Interviewer: The target is a C2 domain-containing protein from Entamoeba: MVIYSVLLNIVSATDLYADITGILEAYVSFKTNRTEKQTTRQYEKSLNPFWCEEFPAVIEDGEEIIFHIKNGKSLKKSVGIASYVFSPMKIGDIRREKIPIKDVGTLTIKITCQNIEQPPYN

The starting nanobody, numbered sequentially along its chain, is: DVQLQESGGGSVQAGGSLTLSCTASGLIVDLHGFGWYRQAPGKERELIATIFDPDDTDYKDSVQGRFIITRDNTGDNTKSTVTLQMNRLKPEDTAVYYCNTRNRLDGVETWGQGTRVTVSS

Computed backbone of the complex, before any changes:
Amino acid sequence: MVIYSVLLNIVSATDLYADITGILEAYVSFKTNRTEKQTTRQYEKSLNPFWCEEFPAVIEDGEEIIFHIKNGKSLKKSVGIASYVFSPMKIGDIRREKIPIKDVGTLTIKITCQNIEQPPYN
Amino acid sequence: DVQLQESGGGSVQAGGSLTLSCTASGLIVDLHGFGWYRQAPGKERELIATIFDPDDTDYKDSVQGRFIITRDNTGDNTKSTVTLQMNRLKPEDTAVYYCNTRNRLDGVETWGQGTRVTVSS
Repeated sequence: MVIYSVLLNIVSATDLYADITGILEAYVSFKTNRTEKQTTRQYEKSLNPFWCEEFPAVIEDGEEIIFHIKNGKSLKKSVGIASYVFSPMKIGDIRREKIPIKDVGTLTIKITCQNIEQPPYN
Repeated sequence: DVQLQESGGGSVQAGGSLTLSCTASGLIVDLHGFGWYRQAPGKERELIATIFDPDDTDYKDSVQGRFIITRDNTGDNTKSTVTLQMNRLKPEDTAVYYCNTRNRLDGVETWGQGTRVTVSS
């Protein structure tokens, strides 16, 4: 199984929707099979947040990564879910992806491939 | 140790342009990325633009298309100059602007002292 060591940047989201309260301080969390849960800071009140926050991650070829978008001002209520299926990269590649968030908006991520390896056979 | 110095702030009328400069020393150029932040009176500091390599930039929507961040690593591997070209300025752009650099490996940040930009109607 090919494994990718990447820098995963949670760049921004656009066209989010606040519920009836009208208050949205969105944040994003994700994990991978080989990376413990990572969480962006809760950010400004915005329907178009700009985090630009970078996380080291280890991703398996073909792994589906689930991004949870939540509202810190609404009892951590889910705003939406975005799903991305990782595909192979070359070392040094930078990939920018716009991922639909289920029901509302778009999540923008940026992935920089730093290393590629095959784990030992066990 | 990393040091940053901002310059280029000042007063301008709406619709005008300003260029901010951030000179940095003590870097490991391949590991340090840069961001511009701004803080308007009574507001929280906000990230508006980032750059790592010349083709690796990101912008907040409110400045996209008006502001251009660039980076010049002229000299040795310890120095960079980062520039923010601000065009079609609006009164809402009035703030203190800060240069920030972050070491990608250990996450250590360094901040400039800030430069004031005032945009009048």

Designer: All structures and binding effects here are model predictions, so experiments might show something different.

Interviewer: How would Asp56His with Tyr59Arg change the interaction with the target?

Designer: It is predicted to weaken it greatly. In the starting design, CDR2's Asp56 rests against target Ile94 and forms salt bridges with target Arg96 and Lys110, while Tyr59 only grazes target Phe50. The variant has no reliable pose. Removing an acid and adding a base plausibly suits this positive patch poorly, though the replacements can't be judged separately.

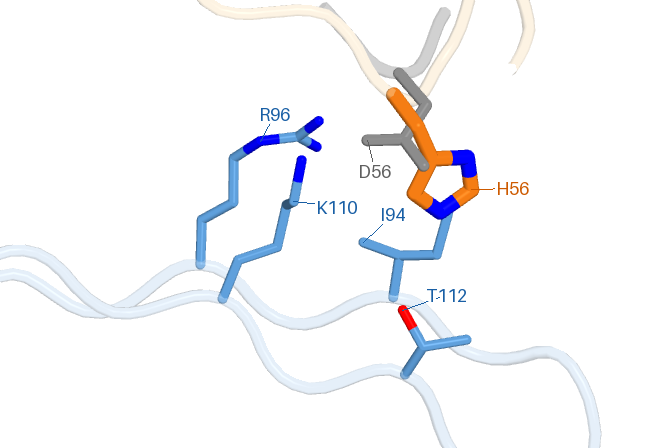
Asp56His is overlaid on the earlier pose near target Ile94, Arg96 and Lys110, with the old side chain gray, the new one orange and target residues blue. These views use one predicted model apiece and draw its polar contacts as dashes; the text follows the consensus of the predictions, so the two can differ.

Interviewer: Would Asp30Ser with Asp58Gly hurt how the binder sticks?

Designer: Yes, it's predicted to hurt badly. Asp30, in CDR1, has no stable contact, but CDR2's Asp58 lies against target Val11, Phe50 and Cys52 and pairs with Lys110. Glycine offers neither charge nor side-chain packing, which may explain why no dependable pose emerges.

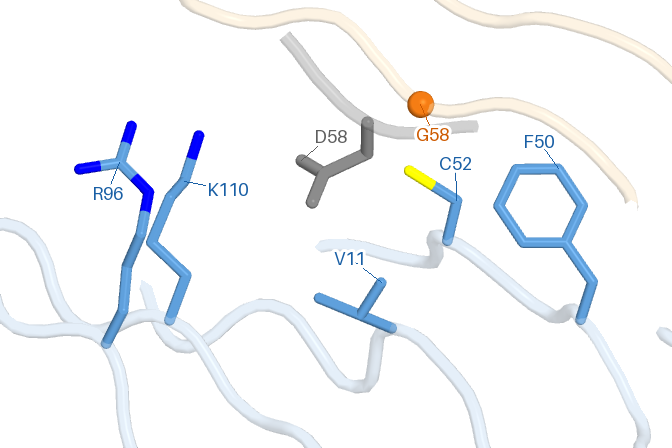
Asp58Gly is shown with target Val11, Phe50, Cys52, Arg96 and Lys110.

Interviewer: Suppose we introduce Asp58Val and Tyr59Arg. What happens to binding?

Designer: Predicted binding falls sharply, and the pose is again uncertain. Valine could offer packing, but it cannot replace the salt bridge to target Lys110. Arg59 also brings positive charge, so either replacement could be responsible.

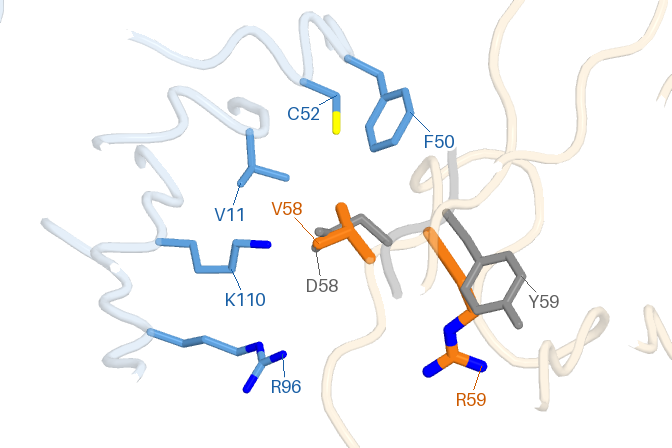
Asp58Val and Tyr59Arg are shown with target Val11, Phe50, Cys52, Arg96 and Lys110.

Interviewer: Tell me what His32Tyr with Thr57Pro does to affinity.

Designer: It raises predicted affinity, making this the new incumbent. Position 32 in CDR1 holds no lasting contact either way, and position 57 in CDR2 just brushes target Arg96 before and after. The gains lie elsewhere: binder Phe52 meets target Glu54, and binder Asp56 packs against Lys110 and hydrogen-bonds to it through its own backbone. Proline may steady the loop, but the tyrosine could also contribute.

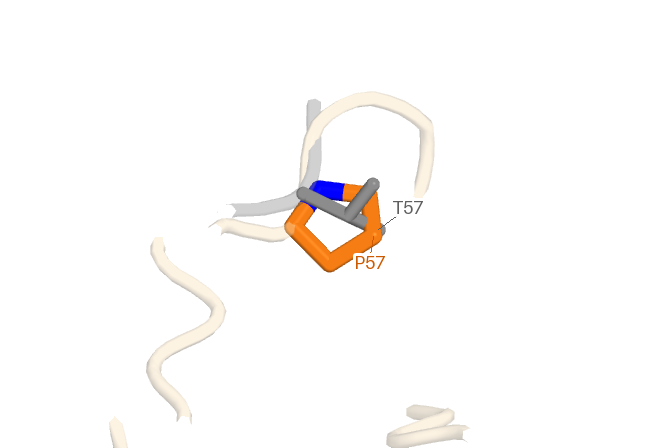
Thr57Pro is shown, with no target residue close enough to draw.

Interviewer: Does Asp106Ser hurt binding?

Designer: No, predicted binding is essentially unchanged, and the incumbent stays. Neither side chain at this CDR3 position engages the target consistently.

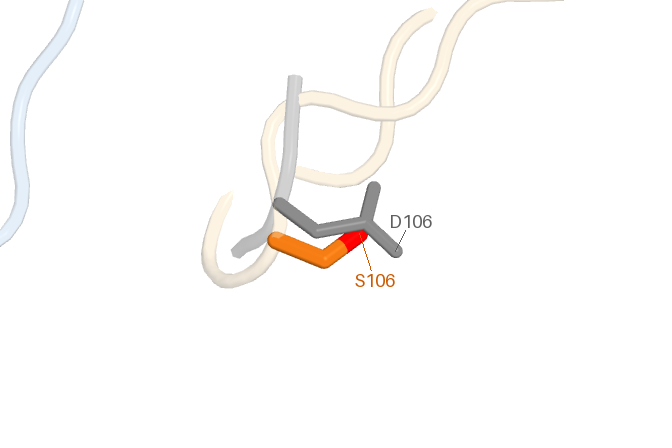
Asp106Ser is shown, with no target residue within drawing range.

Interviewer: How would Pro57Ile with Leu105Asp change the interaction?

Designer: It is expected to weaken it, so neither is kept. Ile57 gains a backbone hydrogen bond to target Arg96, and binder Arg104 packs against Glu54. However, position 105 in CDR3 loses its faint contact with target Pro56, binder Phe52 leaves Glu54, and Asp56 loses its backbone bond to Lys110. That fits proline supporting CDR2, without ruling out a cost from Asp105.

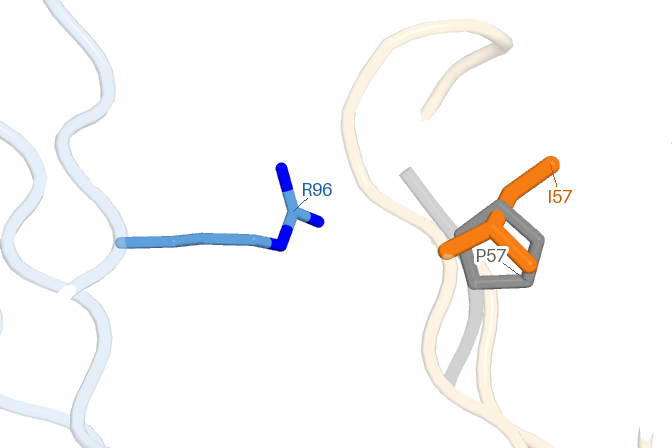
Pro57Ile is shown beside target Arg96.

Interviewer: Would Asp30Ser with Glu109Arg hurt the binder's hold?

Designer: No, the prediction shows no real effect, and the incumbent stands. Neither position 30 nor CDR3's position 109 has a steady contact before or after, although binder Arg102 gains a hydrogen bond to the backbone of target Glu54. Seeing Asp30Ser tolerated here points to Asp58Gly as the likelier problem earlier.

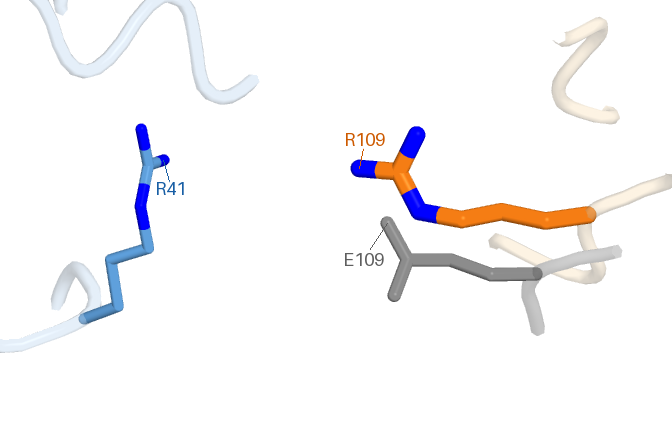
Glu109Arg is shown with target Arg41.

Interviewer: Say we introduce Gly33Leu. What happens to binding?

Designer: Predicted binding increases, and this becomes the incumbent. Glycine at this CDR1 position has no regular contact, and leucine only skims target Glu54. Around it, binder Leu47 gains packing against Cys52, binder Phe52 moves from Glu54 to Ile94, and Pro57's backbone bonds to Arg96, while Asp58 leaves Cys52. The added bulk may reseat its neighbors, giving Phe52 a more suitable, hydrophobic partner.

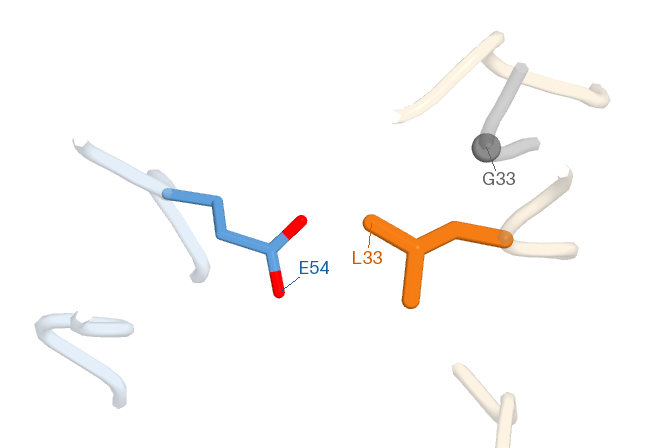
Gly33Leu is shown beside target Glu54.

Interviewer: Tell me what Asp55Ser with Asp106Ser does to affinity.

Designer: It raises modelled affinity, and both replacements join the incumbent. Neither CDR2's position 55 nor position 106 contacts the target steadily, before or after, so contacts don't explain the gain. Asp106Ser alone was neutral, which hints at Asp55Ser, but that was on an earlier incumbent.

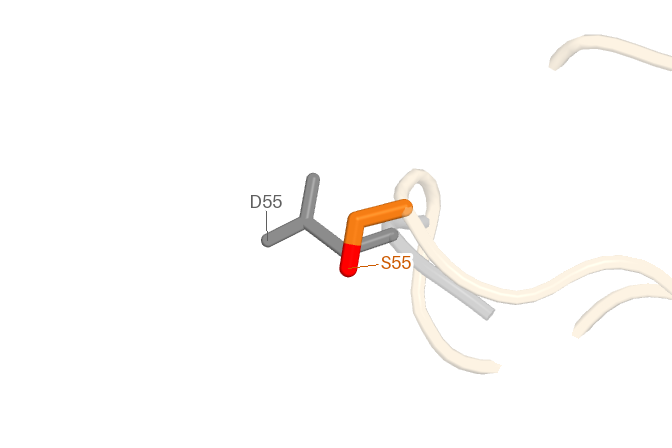
Asp55Ser is shown, with no target residue near enough to include.

Interviewer: Does Asp58Met with Tyr59Met hurt binding?

Designer: Yes, severely in the prediction, leaving no trustworthy pose. In the incumbent, Asp58 sits against target Val11 and Phe50 and pairs with both Arg96 and Lys110, while Tyr59 lightly touches Phe50. Methionine is long and flexible enough to pack but carries no charge. The missing acid is my suspect, though Tyr59 changes too.

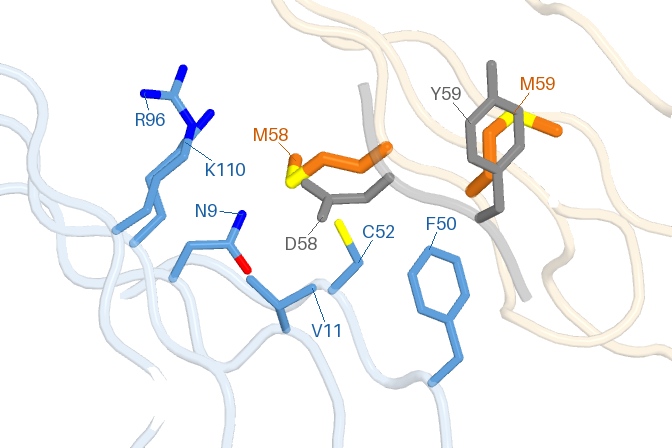
Asp58Met and Tyr59Met are shown with target Val11, Phe50, Arg96 and Lys110.

Interviewer: How would Phe52Val with Asp56Tyr change the interaction?

Designer: It should weaken it greatly, by the prediction. In CDR2, Phe52's packing against target Ile94 shrinks to valine's glancing contact with Ile94 and Lys110. Tyr56 lies against Ile94 and Arg96 and keeps the backbone bond to Lys110, but the salt bridges disappear. Binder Lys60 gains a hydrogen bond to target Tyr43, apparently too little to offset the lost charge pairing and packing.

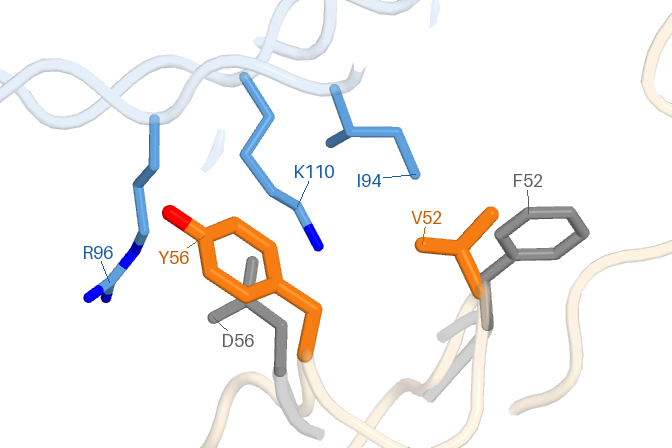
Asp56Tyr and Phe52Val are shown with target Ile94, Arg96 and Lys110.

Interviewer: Would Asp58Gly with Arg102Gln hurt how it sticks?

Designer: Yes, a large loss is predicted, with no convincing pose. CDR3's Arg102 is only marginally in contact with target Cys52 and Glu54, whereas Asp58 supplies packing and salt bridges. Every variant lacking Asp58 fares badly, which suggests it matters, although each carries another replacement.

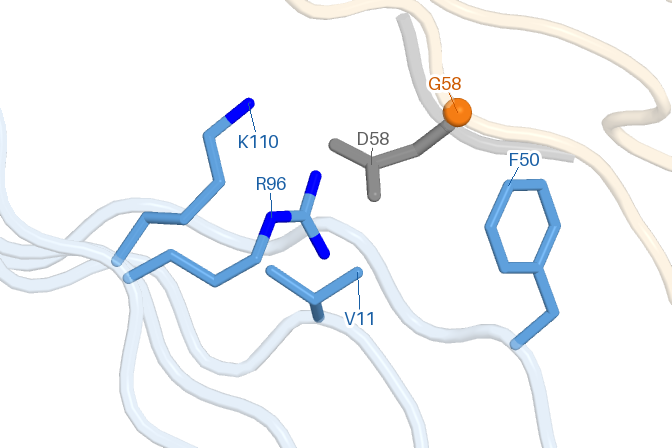
Asp58Gly is overlaid on the earlier pose near target Val11, Phe50, Arg96 and Lys110.

Interviewer: If we introduce Leu33Arg and Glu109Asp, what happens to binding?

Designer: Predicted binding stays put, so the incumbent keeps Leu33 and Glu109. Where leucine skims target Glu54, arginine packs against it and hydrogen-bonds to the backbone of target Cys52. Position 109 still has no steady partner. Perhaps position 33 mainly needs bulk, which both side chains provide.

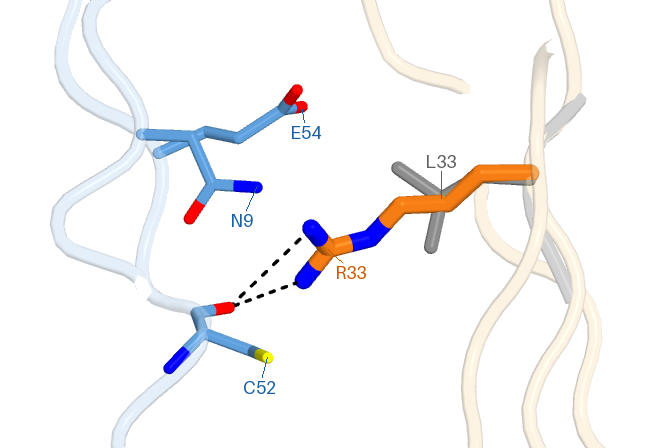
Leu33Arg is shown with target Asn9, Cys52 and Glu54.

Interviewer: Tell me what Asp56Asn does to affinity.

Designer: It lowers predicted affinity steeply. Asparagine keeps the backbone bond to target Lys110, packs against Ile94 and hydrogen-bonds to Arg96, but forms no salt bridges. Binder Phe52 also loses Ile94, and Arg104 loses its packing with target Leu7 and its hydrogen bond to Thr112, although Lys60 gains one to Tyr43. Since asparagine is nearly aspartate's shape, this lone replacement argues strongly that the negative charge matters.

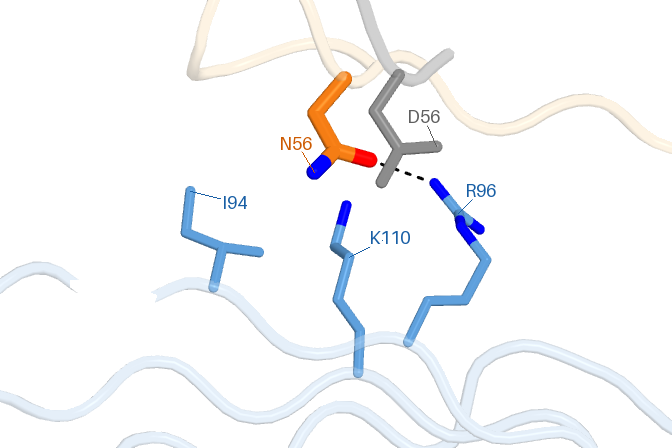
Asp56Asn is shown with target Ile94, Arg96 and Lys110.

Interviewer: Does Arg104Ser hurt binding?

Designer: Yes, it's predicted to hurt greatly, and no clear pose remains. CDR3's Arg104 lies along target Leu7 and Thr112, hydrogen-bonds to Thr112 and forms a salt bridge with Glu54. Serine is short and neutral, so it probably sacrifices both reach and charge pairing.

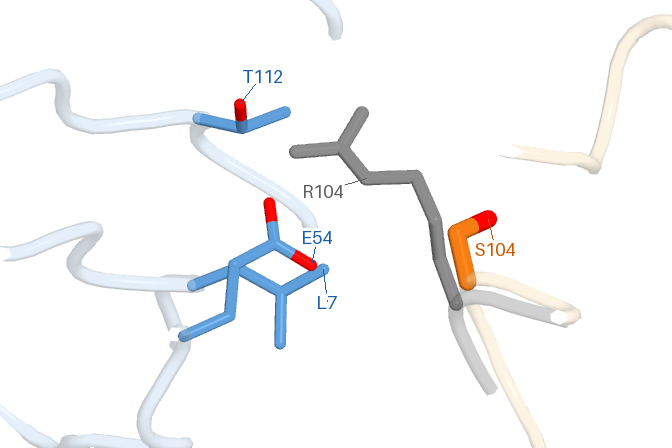
Arg104Ser is overlaid on the earlier pose near target Leu7, Glu54 and Thr112.

Interviewer: Which design comes out best overall?

Designer: The incumbent carrying His32Tyr, Gly33Leu, Asp55Ser, Thr57Pro and Asp106Ser. It is predicted to bind far better than the start, with a confidently modelled interface.

Its sequence is: DVQLQESGGGSVQAGGSLTLSCTASGLIVDLYLFGWYRQAPGKERELIATIFDPSDPDYKDSVQGRFIITRDNTGDNTKSTVTLQMNRLKPEDTAVYYCNTRNRLSGVETWGQGTRVTVSS

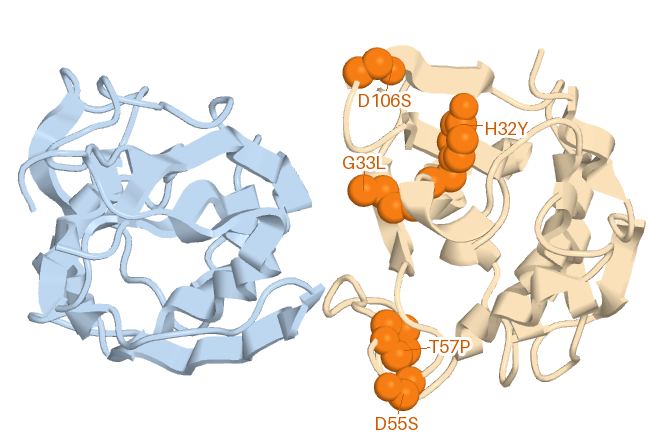
The final complex shows the target in pale blue, the binder in pale orange and the side chains that differ from the start as orange spheres.

Interviewer: What does this target want from a binder?

Designer: The predictions favor acids at binder positions 56 and 58, facing target Arg96 and Lys110, and a long, positive side chain at 104, reaching Glu54 across Leu7 and Thr112. Packing completes the interface: binder Phe52 against Ile94, Thr50 against Cys52, and framework Leu47 against Phe50 and Cys52. Framework Lys60 also rests on target Phe50, and Asp61 hydrogen-bonds to Asn48.

They also favor bulk over glycine at 33, along with the pairs Tyr32 with Pro57 and Ser55 with Ser106, all seemingly acting indirectly. Positions 30 and 109 look tolerant. Avoid neutralizing Asp56 or Asp58 or trimming Arg104, and don't count on an extra hydrogen bond to make up for a lost salt bridge.